The target is signal recognition particle 19 kDa protein from a Thermoplasmatota archaeon.

Target sequence: MVRKERKTWIIYPEYFDKSKSRSEGRRVPTELSVSSPKLKEIGAILDSLDIPNRLEKYQHHPASWYEGNGRVFIPKQKGSKQEILKIIAEKLKERKKEQ

Starting nanobody, numbered sequentially along the chain: QVQLQESGGGLVQAGGSLRLSCAASGSLSIPNDLGWYRQAPGKQRELVAAIKPGGRLVYANSVKGRFTISRDNAANTVYLQMNSLKPEDTAVYYCNVLRYINPDEPYEYWGQGTQVTVSS

Computed backbone of the complex, before any changes:
């Protein structure tokens, strides 16, 4: 029987959020960060890089500003997680410039 | 290694109830997410409910108040009680375990899925 464990990386929008400190979840330098990164934007960037991804979103009470921003799962990529985070961050900044 | 087997799916009329079970083989002693996902034809797999490390429960907004996730540690089994079912709940339901050996790089396990069909 072939049964495979798959290593997965989890990526949160807070990793790229300029308004967050590192203790609050930011994982890239402020210079690479953007305002209000969205889960769908990260998904679209991963699609453009041909990286399989699964978006996981959940919502809480509509008036709650504390609700989670979701997370995305990708298969472990070659290289370091930090390398892929920087690529995503750069693409997020490009998208914000075009908006 | 963890293996997951779902059961309890079937055909049910709208307004009805089903209880899904997911039996796990293997150890779940390290921190883990235990969850139910579903996938309707032509759609991406989506989270329905999860039990987080420490016991916090998470539900998709579309199922809150109707579905209840629970765990029986003695039976090594996770349940999804589904009440007030709607045709929109029709999907293949998958059991999922994330084992957090590394907080950002969990090992992920899936069951084979069980079909739930809700007729109007």
């Amino acid at each position: 029987m072939v049964r495979k464990e798959r290593k997965t990386w989890i990526i949160y929008p807070e990793y790229f959020d300029k308004s967050k400190s590192r203790s609050e979840g930011r994982r890239v330098p402020t210079e690479l960060s953007v305002s209000s990164p969205k889960l769908k934007e990260i998904g679209a960037i991963l699609d453009s890089l041909d990286i399989p991804n699964r978006l996981e979103k959940y919502q809480h009470h509509p008036a709650s500003w504390y609700e989670g921003n979701g997370r995305v799962f990708i298969p472990k990529q070659k290289g370091s997680k930090q390398e892929i985070l920087k690529i995503i961050a750069e693409k997020l900044k490009e998208r914000k410039k075009e908006q | 290694q963890v293996q997951l087997q779902e059961s309890g799916g079937g055909l049910v009329q709208a307004g009805g109830s089903l209880r899904l079970s997911c039996a796990a083989s293997g150890s779940l002693s390290i921190p883990n997410d235990l969850g139910w996902y579903r996938q309707a034809p032509g759609k991406q797999r989506e989270l329905v409910a999860a039990i987080k490390p420490g016991g916090r429960l998470v539900y998709a907004n579309s199922v809150k108040g109707r579905f209840t996730i629970s765990r029986d540690n003695a039976a090594n089994t996770v349940y999804l009680q589904m009440n007030s079912l709607k045709p929109e709940d029709t999907a293949v339901y998958y059991c999922n375990v994330l084992r957090y050996i590394n907080p950002d790089e969990p090992y992920e396990y899936w069951g084979q899925g069980t079909q739930v069909t809700v007729s109007s």

Plausible as they may seem, all the structures and binding effects here are computed, not measured.

## Aspartate at 108

What happens if E108D shortens an acidic side chain in the binder's CDR3 loop? The mutation is predicted to impair binding. Aspartate keeps the charge with one methylene less reach, but neither design settles into a reliable pose, so no contact can be blamed. The starting design remains the incumbent, the best so far.

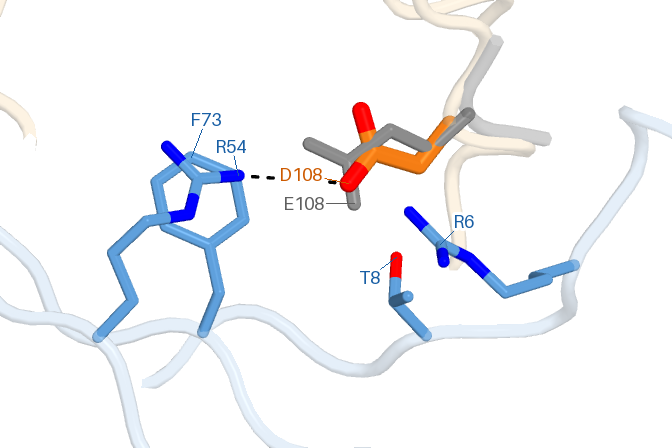
E108D is shown with the target's Arg6, Thr8, Arg54 and Phe73, the old side chain in gray, the new one in orange and target residues in blue. Each close-up shows one of several predicted models, with close polar atoms joined by dashes; the text counts only contacts that most of the models share.

## Tyrosine at 104

Would an aromatic ring serve CDR3 better than an acid, as in D104Y? This mutant is expected to be a weaker binder than the incumbent. It gives up a negative charge and adds bulk, though with both placements uncertain we cannot say which matters.

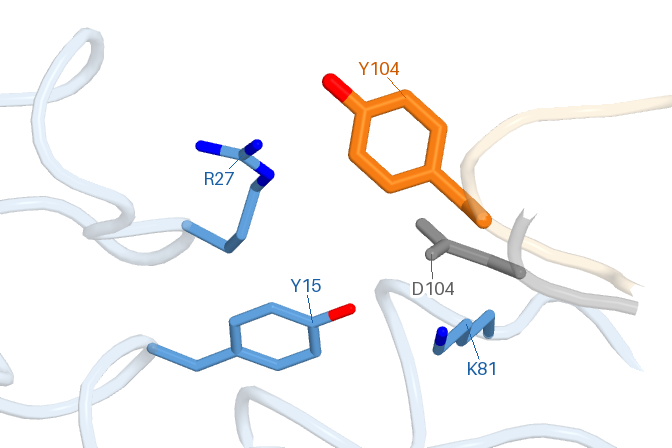
D104Y is shown with the target's Tyr15, Arg27 and Lys81.

## Tyrosine at 33

How does the same exchange fare in CDR1, with D33Y? It is predicted to be harmful. Tyrosine offers more surface for packing than aspartate, yet the binder still has no convincing position on the target, and Asp33 stays.

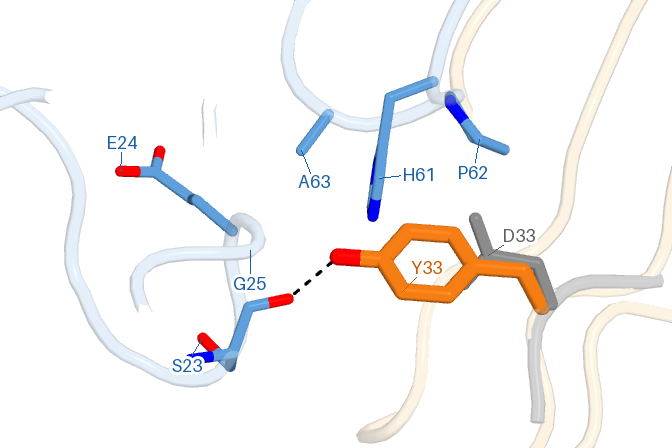
D33Y is shown with the target's Ser23, Glu24, Gly25, His61, Pro62 and Ala63, the old binder laid onto the new pose.

## Glutamate at 98

What about adding a charge to CDR3 with L98E? We again get a mutant expected to be a weaker binder. A carboxylate is costly to bury without a partner, but neither model is dependable enough to show whether that happens here.

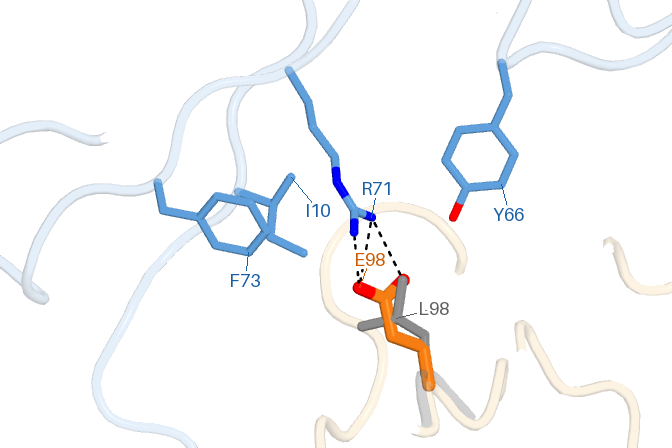
L98E appears with the target's Ile10, Tyr66, Arg71 and Phe73, the old binder laid onto the new pose.

## Histidine at 98

Does a polar ring suit this CDR3 position, as in L98H? This too is predicted to impair binding. Histidine can stack and form hydrogen bonds, which leucine's side chain cannot, but no trustworthy interface emerges. The incumbent keeps Leu98.

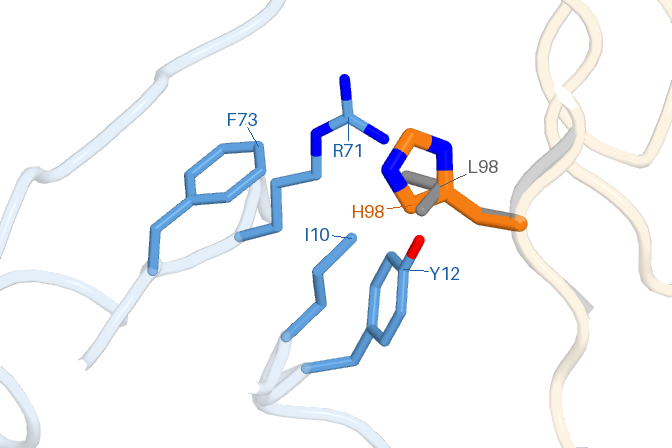
L98H appears with the target's Ile10, Tyr12, Arg71 and Phe73, the old binder laid onto the new pose.

## Glutamine at 108

Suppose E108Q keeps the length of this CDR3 side chain and removes its charge? The mutation is predicted to be harmful. Since aspartate also lost ground, length and charge may both count, although the unresolved poses leave that a guess.

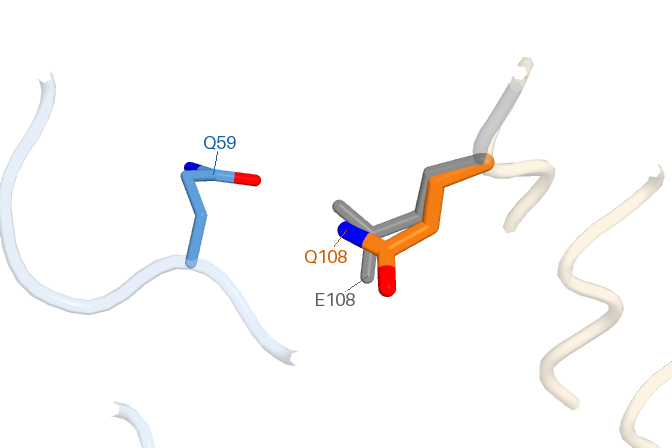
E108Q is shown with the target's Gln59, the old binder laid onto the new pose.

## Asparagine at 108

And if E108N makes the side chain both shorter and neutral? Expect a weaker binder than the incumbent. There are still no reliable contacts to interpret, but glutamate has outperformed three close chemical relatives, and it stays.

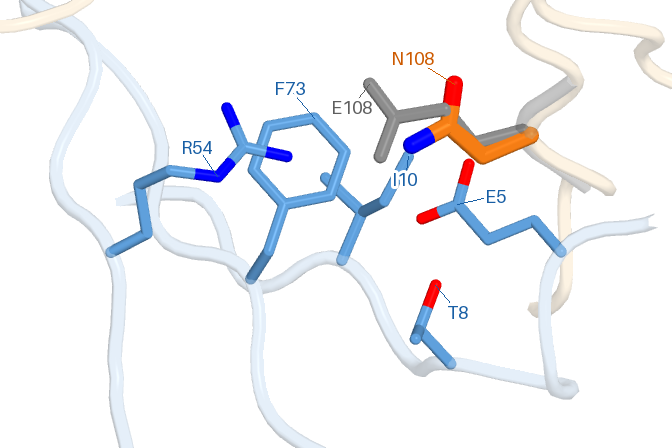
E108N is shown with the target's Glu5, Thr8, Ile10, Arg54 and Phe73, the old binder laid onto the new pose.

## Valine at 98

Can CDR3 use a smaller hydrophobic residue, through L98V? The change is predicted to impair binding. Valine is as nonpolar in character as leucine but shorter, so reach could matter, though neither complex is defined well enough to tell. The starting design is still the incumbent.

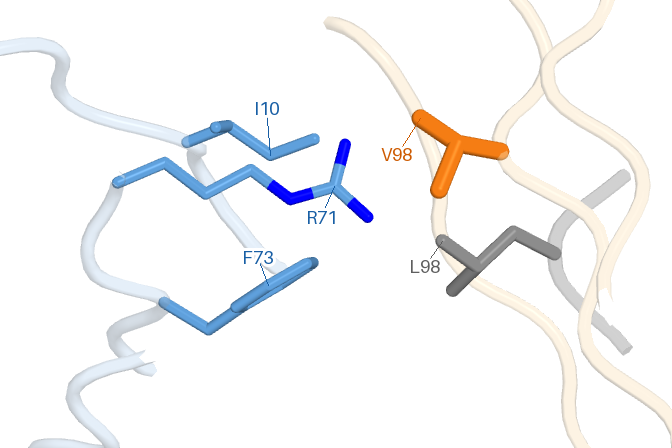
L98V is shown with the target's Ile10, Arg71 and Phe73.

## Arginine at 52

What does swapping one positive residue for another do in CDR2, with K52R? It is predicted to improve binding greatly. Where the Lys52 design had no settled pose, this mutant has one, with Arg52 forming a salt bridge to the target's Glu67 while lying near the like-charged Arg71.

Arginine's flat guanidinium group spreads its charge and offers more hydrogen bond donors than lysine, which may help fix the binder in place. Because a whole interface appears at once, we cannot assign the gain to that one salt bridge. This mutant becomes the incumbent.

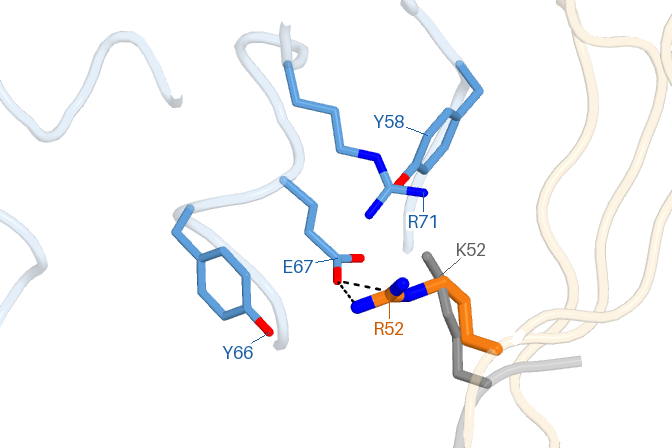
K52R is shown with the target's Tyr58, Tyr66, Glu67 and Arg71.

## Leucine at 105

With Arg52 in place, how does E105L, a hydrophobic substitution in CDR3, perform? It is predicted to be very harmful. In the incumbent, Glu105 pairs with the target's Lys7 and rests against Trp9. Leucine might pack on a tryptophan, but it cannot complement a positively charged neighbourhood, a possible reason why the mutant has no dependable pose. Glu105 is retained.

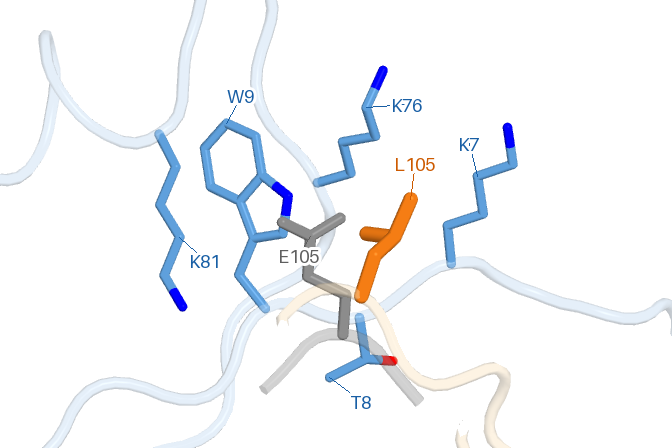
E105L is shown with the target's Lys7, Thr8, Trp9, Lys76 and Lys81.

## Threonine at 108

Can the small, neutral side chain introduced by E108T stand in for this CDR3 glutamate? The mutant is expected to be a far weaker binder. Glu108 makes a backbone hydrogen bond with the target's Arg6 and a salt bridge with Arg54, on a strand; with threonine, the whole placement becomes uncertain.

Any of the residues tried here could supply the backbone, but only glutamate combines long reach with negative charge. That suggests the link to Arg54 matters, and it fits the results for aspartate, glutamine and asparagine.

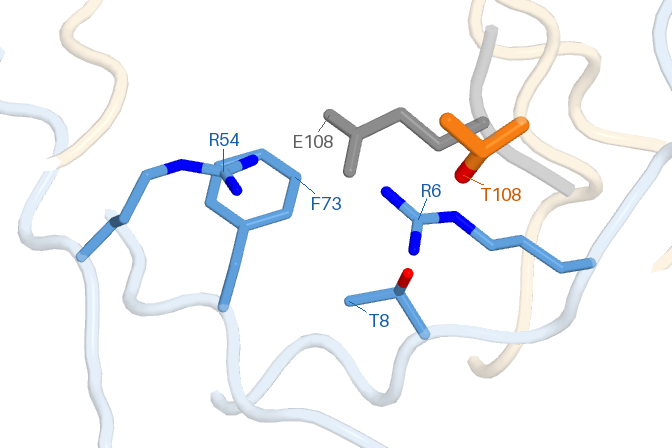
E108T is shown with the target's Arg6, Thr8, Arg54 and Phe73.

## Arginine at 109

What if Y109R puts a positive charge at the next CDR3 position? Binding is predicted to be severely impaired. Tyr109 both hydrogen bonds to the target's Glu5 and lies against it. Arginine could in principle pair with that glutamate, yet no credible pose survives. Perhaps the ring's packing is needed, or the many basic residues in this target segment repel the new charge. The incumbent stands.

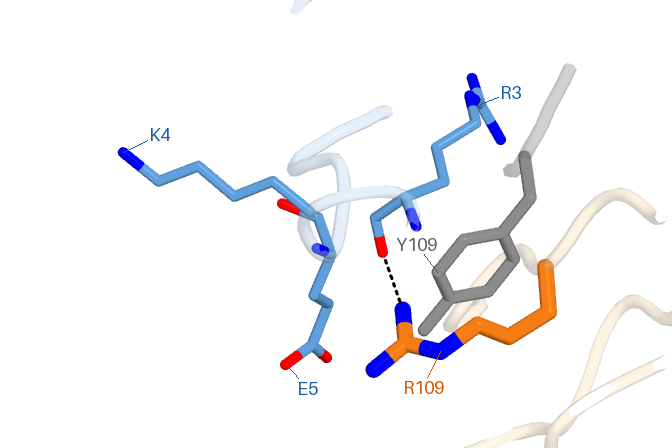
Y109R is shown with the target's Arg3, Lys4 and Glu5.

## Tyrosine at 98

Is a large aromatic residue welcome in CDR3, as in L98Y? The mutation is predicted to be strongly harmful. Leu98 sits against Phe73 on a target strand, and with tyrosine the binder loses its defined position. Glutamate, histidine and valine also fell short, so the likeliest reading is that this spot favors a nonpolar side chain of leucine's size and shape. Leu98 stays.

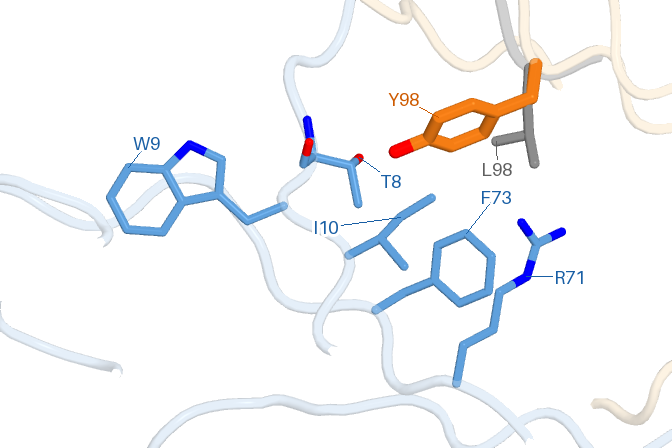
L98Y is shown with the target's Thr8, Trp9, Ile10, Arg71 and Phe73, the mutant laid onto the earlier design's pose.

## Glutamate at 33

What comes of lengthening the CDR1 acid by one methylene, with D33E? This mutation is predicted to be helpful. Asp33 forms a salt bridge with the target's Arg71, and Glu33 preserves it, although it also comes close to the like-charged Glu56. Elsewhere, the binder's Tyr100 gains packing against the target's Ile10.

The longer side chain may hold Arg71 while letting CDR3 settle more snugly. Tyrosine, which did poorly here earlier, could not supply that charge. The design with Arg52 and Glu33 is the new incumbent.

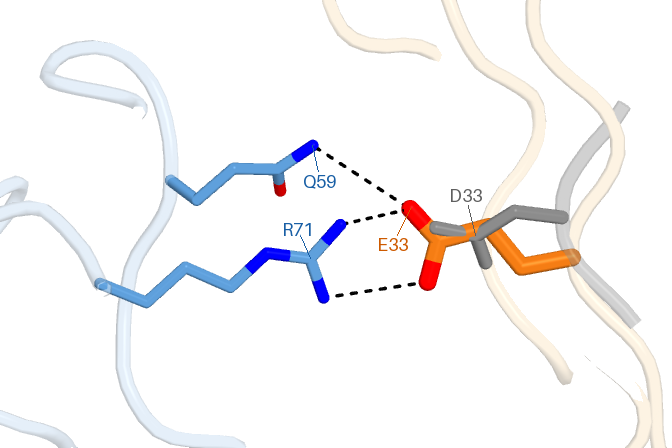
D33E is shown with the target's Gln59 and Arg71.

## Leucine at 105, with Glu33

Does E105L behave differently in CDR3 now that Glu33 is present? Once more, the mutant is expected to be a much weaker binder, and it has no reliable pose. This time Glu105 only packs against the target's Trp9, so a lost bridge to Lys7 cannot account for both results. Overall charge or loop shape may be involved, but the contacts do not settle it. The incumbent is unchanged.

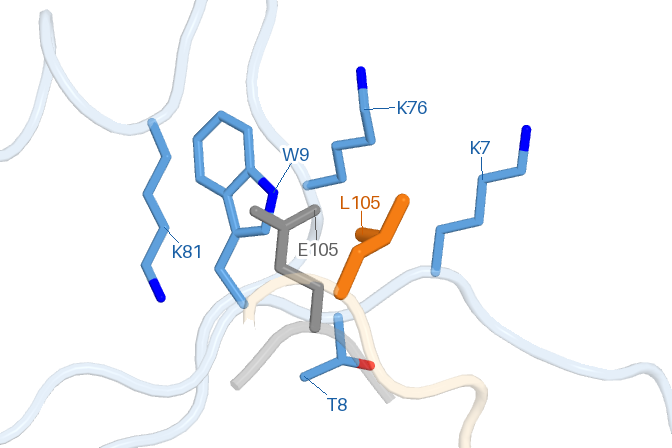
E105L, on the Glu33 design, is shown with the target's Lys7, Thr8, Trp9, Lys76 and Lys81.

## Valine at 106

What follows when P106V replaces a proline in CDR3? Binding is predicted to improve. Pro106 hydrogen bonds through its backbone to the target's Thr8 and packs against Ile10. Val106 keeps the backbone-to-backbone bond, gives up a second hydrogen bond to Thr8, and packs against both residues. Valine favors an extended backbone, which plausibly suits lying alongside this target strand.

The effects spread along the loop. The binder's Ile101 now touches the target's Lys7, and Asp104 gains packing on Ile10 and a salt bridge to Lys81, while Glu108 loses its backbone bond to Arg6. The benefit may therefore come from reseating CDR3 as a whole. Val106 is kept.

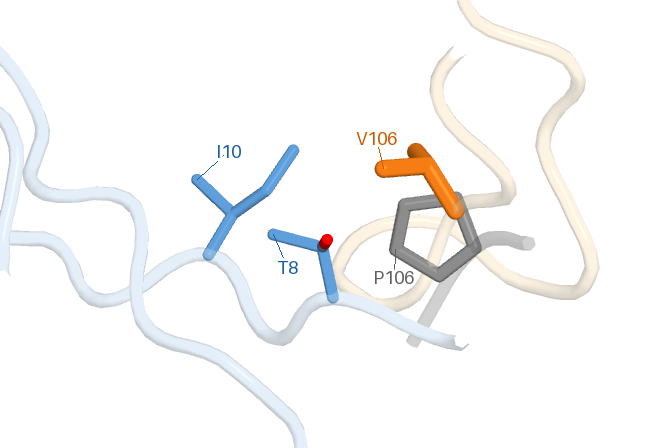
P106V is shown with the target's Thr8 and Ile10.

## What this target wants

Which design comes out best overall? It is K52R/D33E/P106V, expected to be a far stronger binder than the starting nanobody, although its modelled interface is only moderately certain.

Final sequence: QVQLQESGGGLVQAGGSLRLSCAASGSLSIPNELGWYRQAPGKQRELVAAIRPGGRLVYANSVKGRFTISRDNAANTVYLQMNSLKPEDTAVYYCNVLRYINPDEVYEYWGQGTQVTVSS

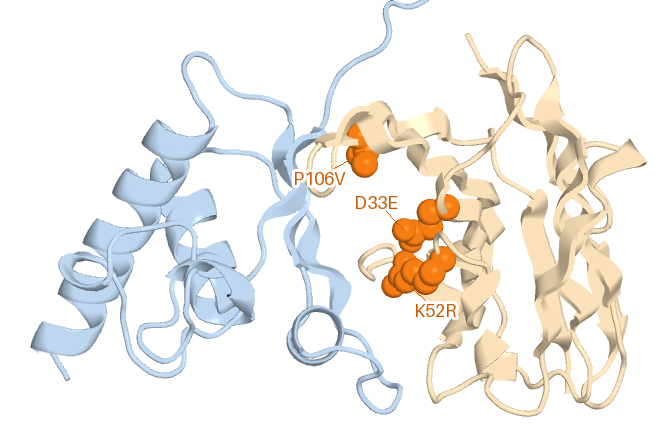
The whole final complex is shown with the target in pale blue, the binder in pale orange and the side chains that differ from the start as orange spheres.

The predictions favor a CDR3 that runs along the target from Glu5 to Ile10, with backbone bonds from Asp104 to Ile10 and from Val106 to Thr8. They favor valine over proline at binder position 106, leucine at 98 against the target's Phe73, and tyrosine at 109 against Glu5.

They also favor acids facing the target's basic residues: Glu33 to Arg71, Glu108 to Arg54, and Asp104 to the helix residue Lys81, with a further hydrogen bond to Tyr15. Glutamate is preferred to leucine at 105, beside the target's Trp9, though the reason is unclear.

Binder position 52 does better with arginine than lysine. In the final model it packs against and hydrogen bonds to the target's Tyr58, and the Glu67 bridge is gone. Framework residues add support that no mutation tested: Tyr37 and Leu47 meet the target's Glu56, Asn61 meets Gln59, and Trp110 meets Arg54.

What should a designer avoid? The predictions disfavor removing the binder's acids at 33, 104, 105 or 108, shortening Glu108, changing the size or polarity of Leu98, and putting arginine at 109. The evidence is firmest for E105L, E108T, Y109R and L98Y, each of which undid a defined pose.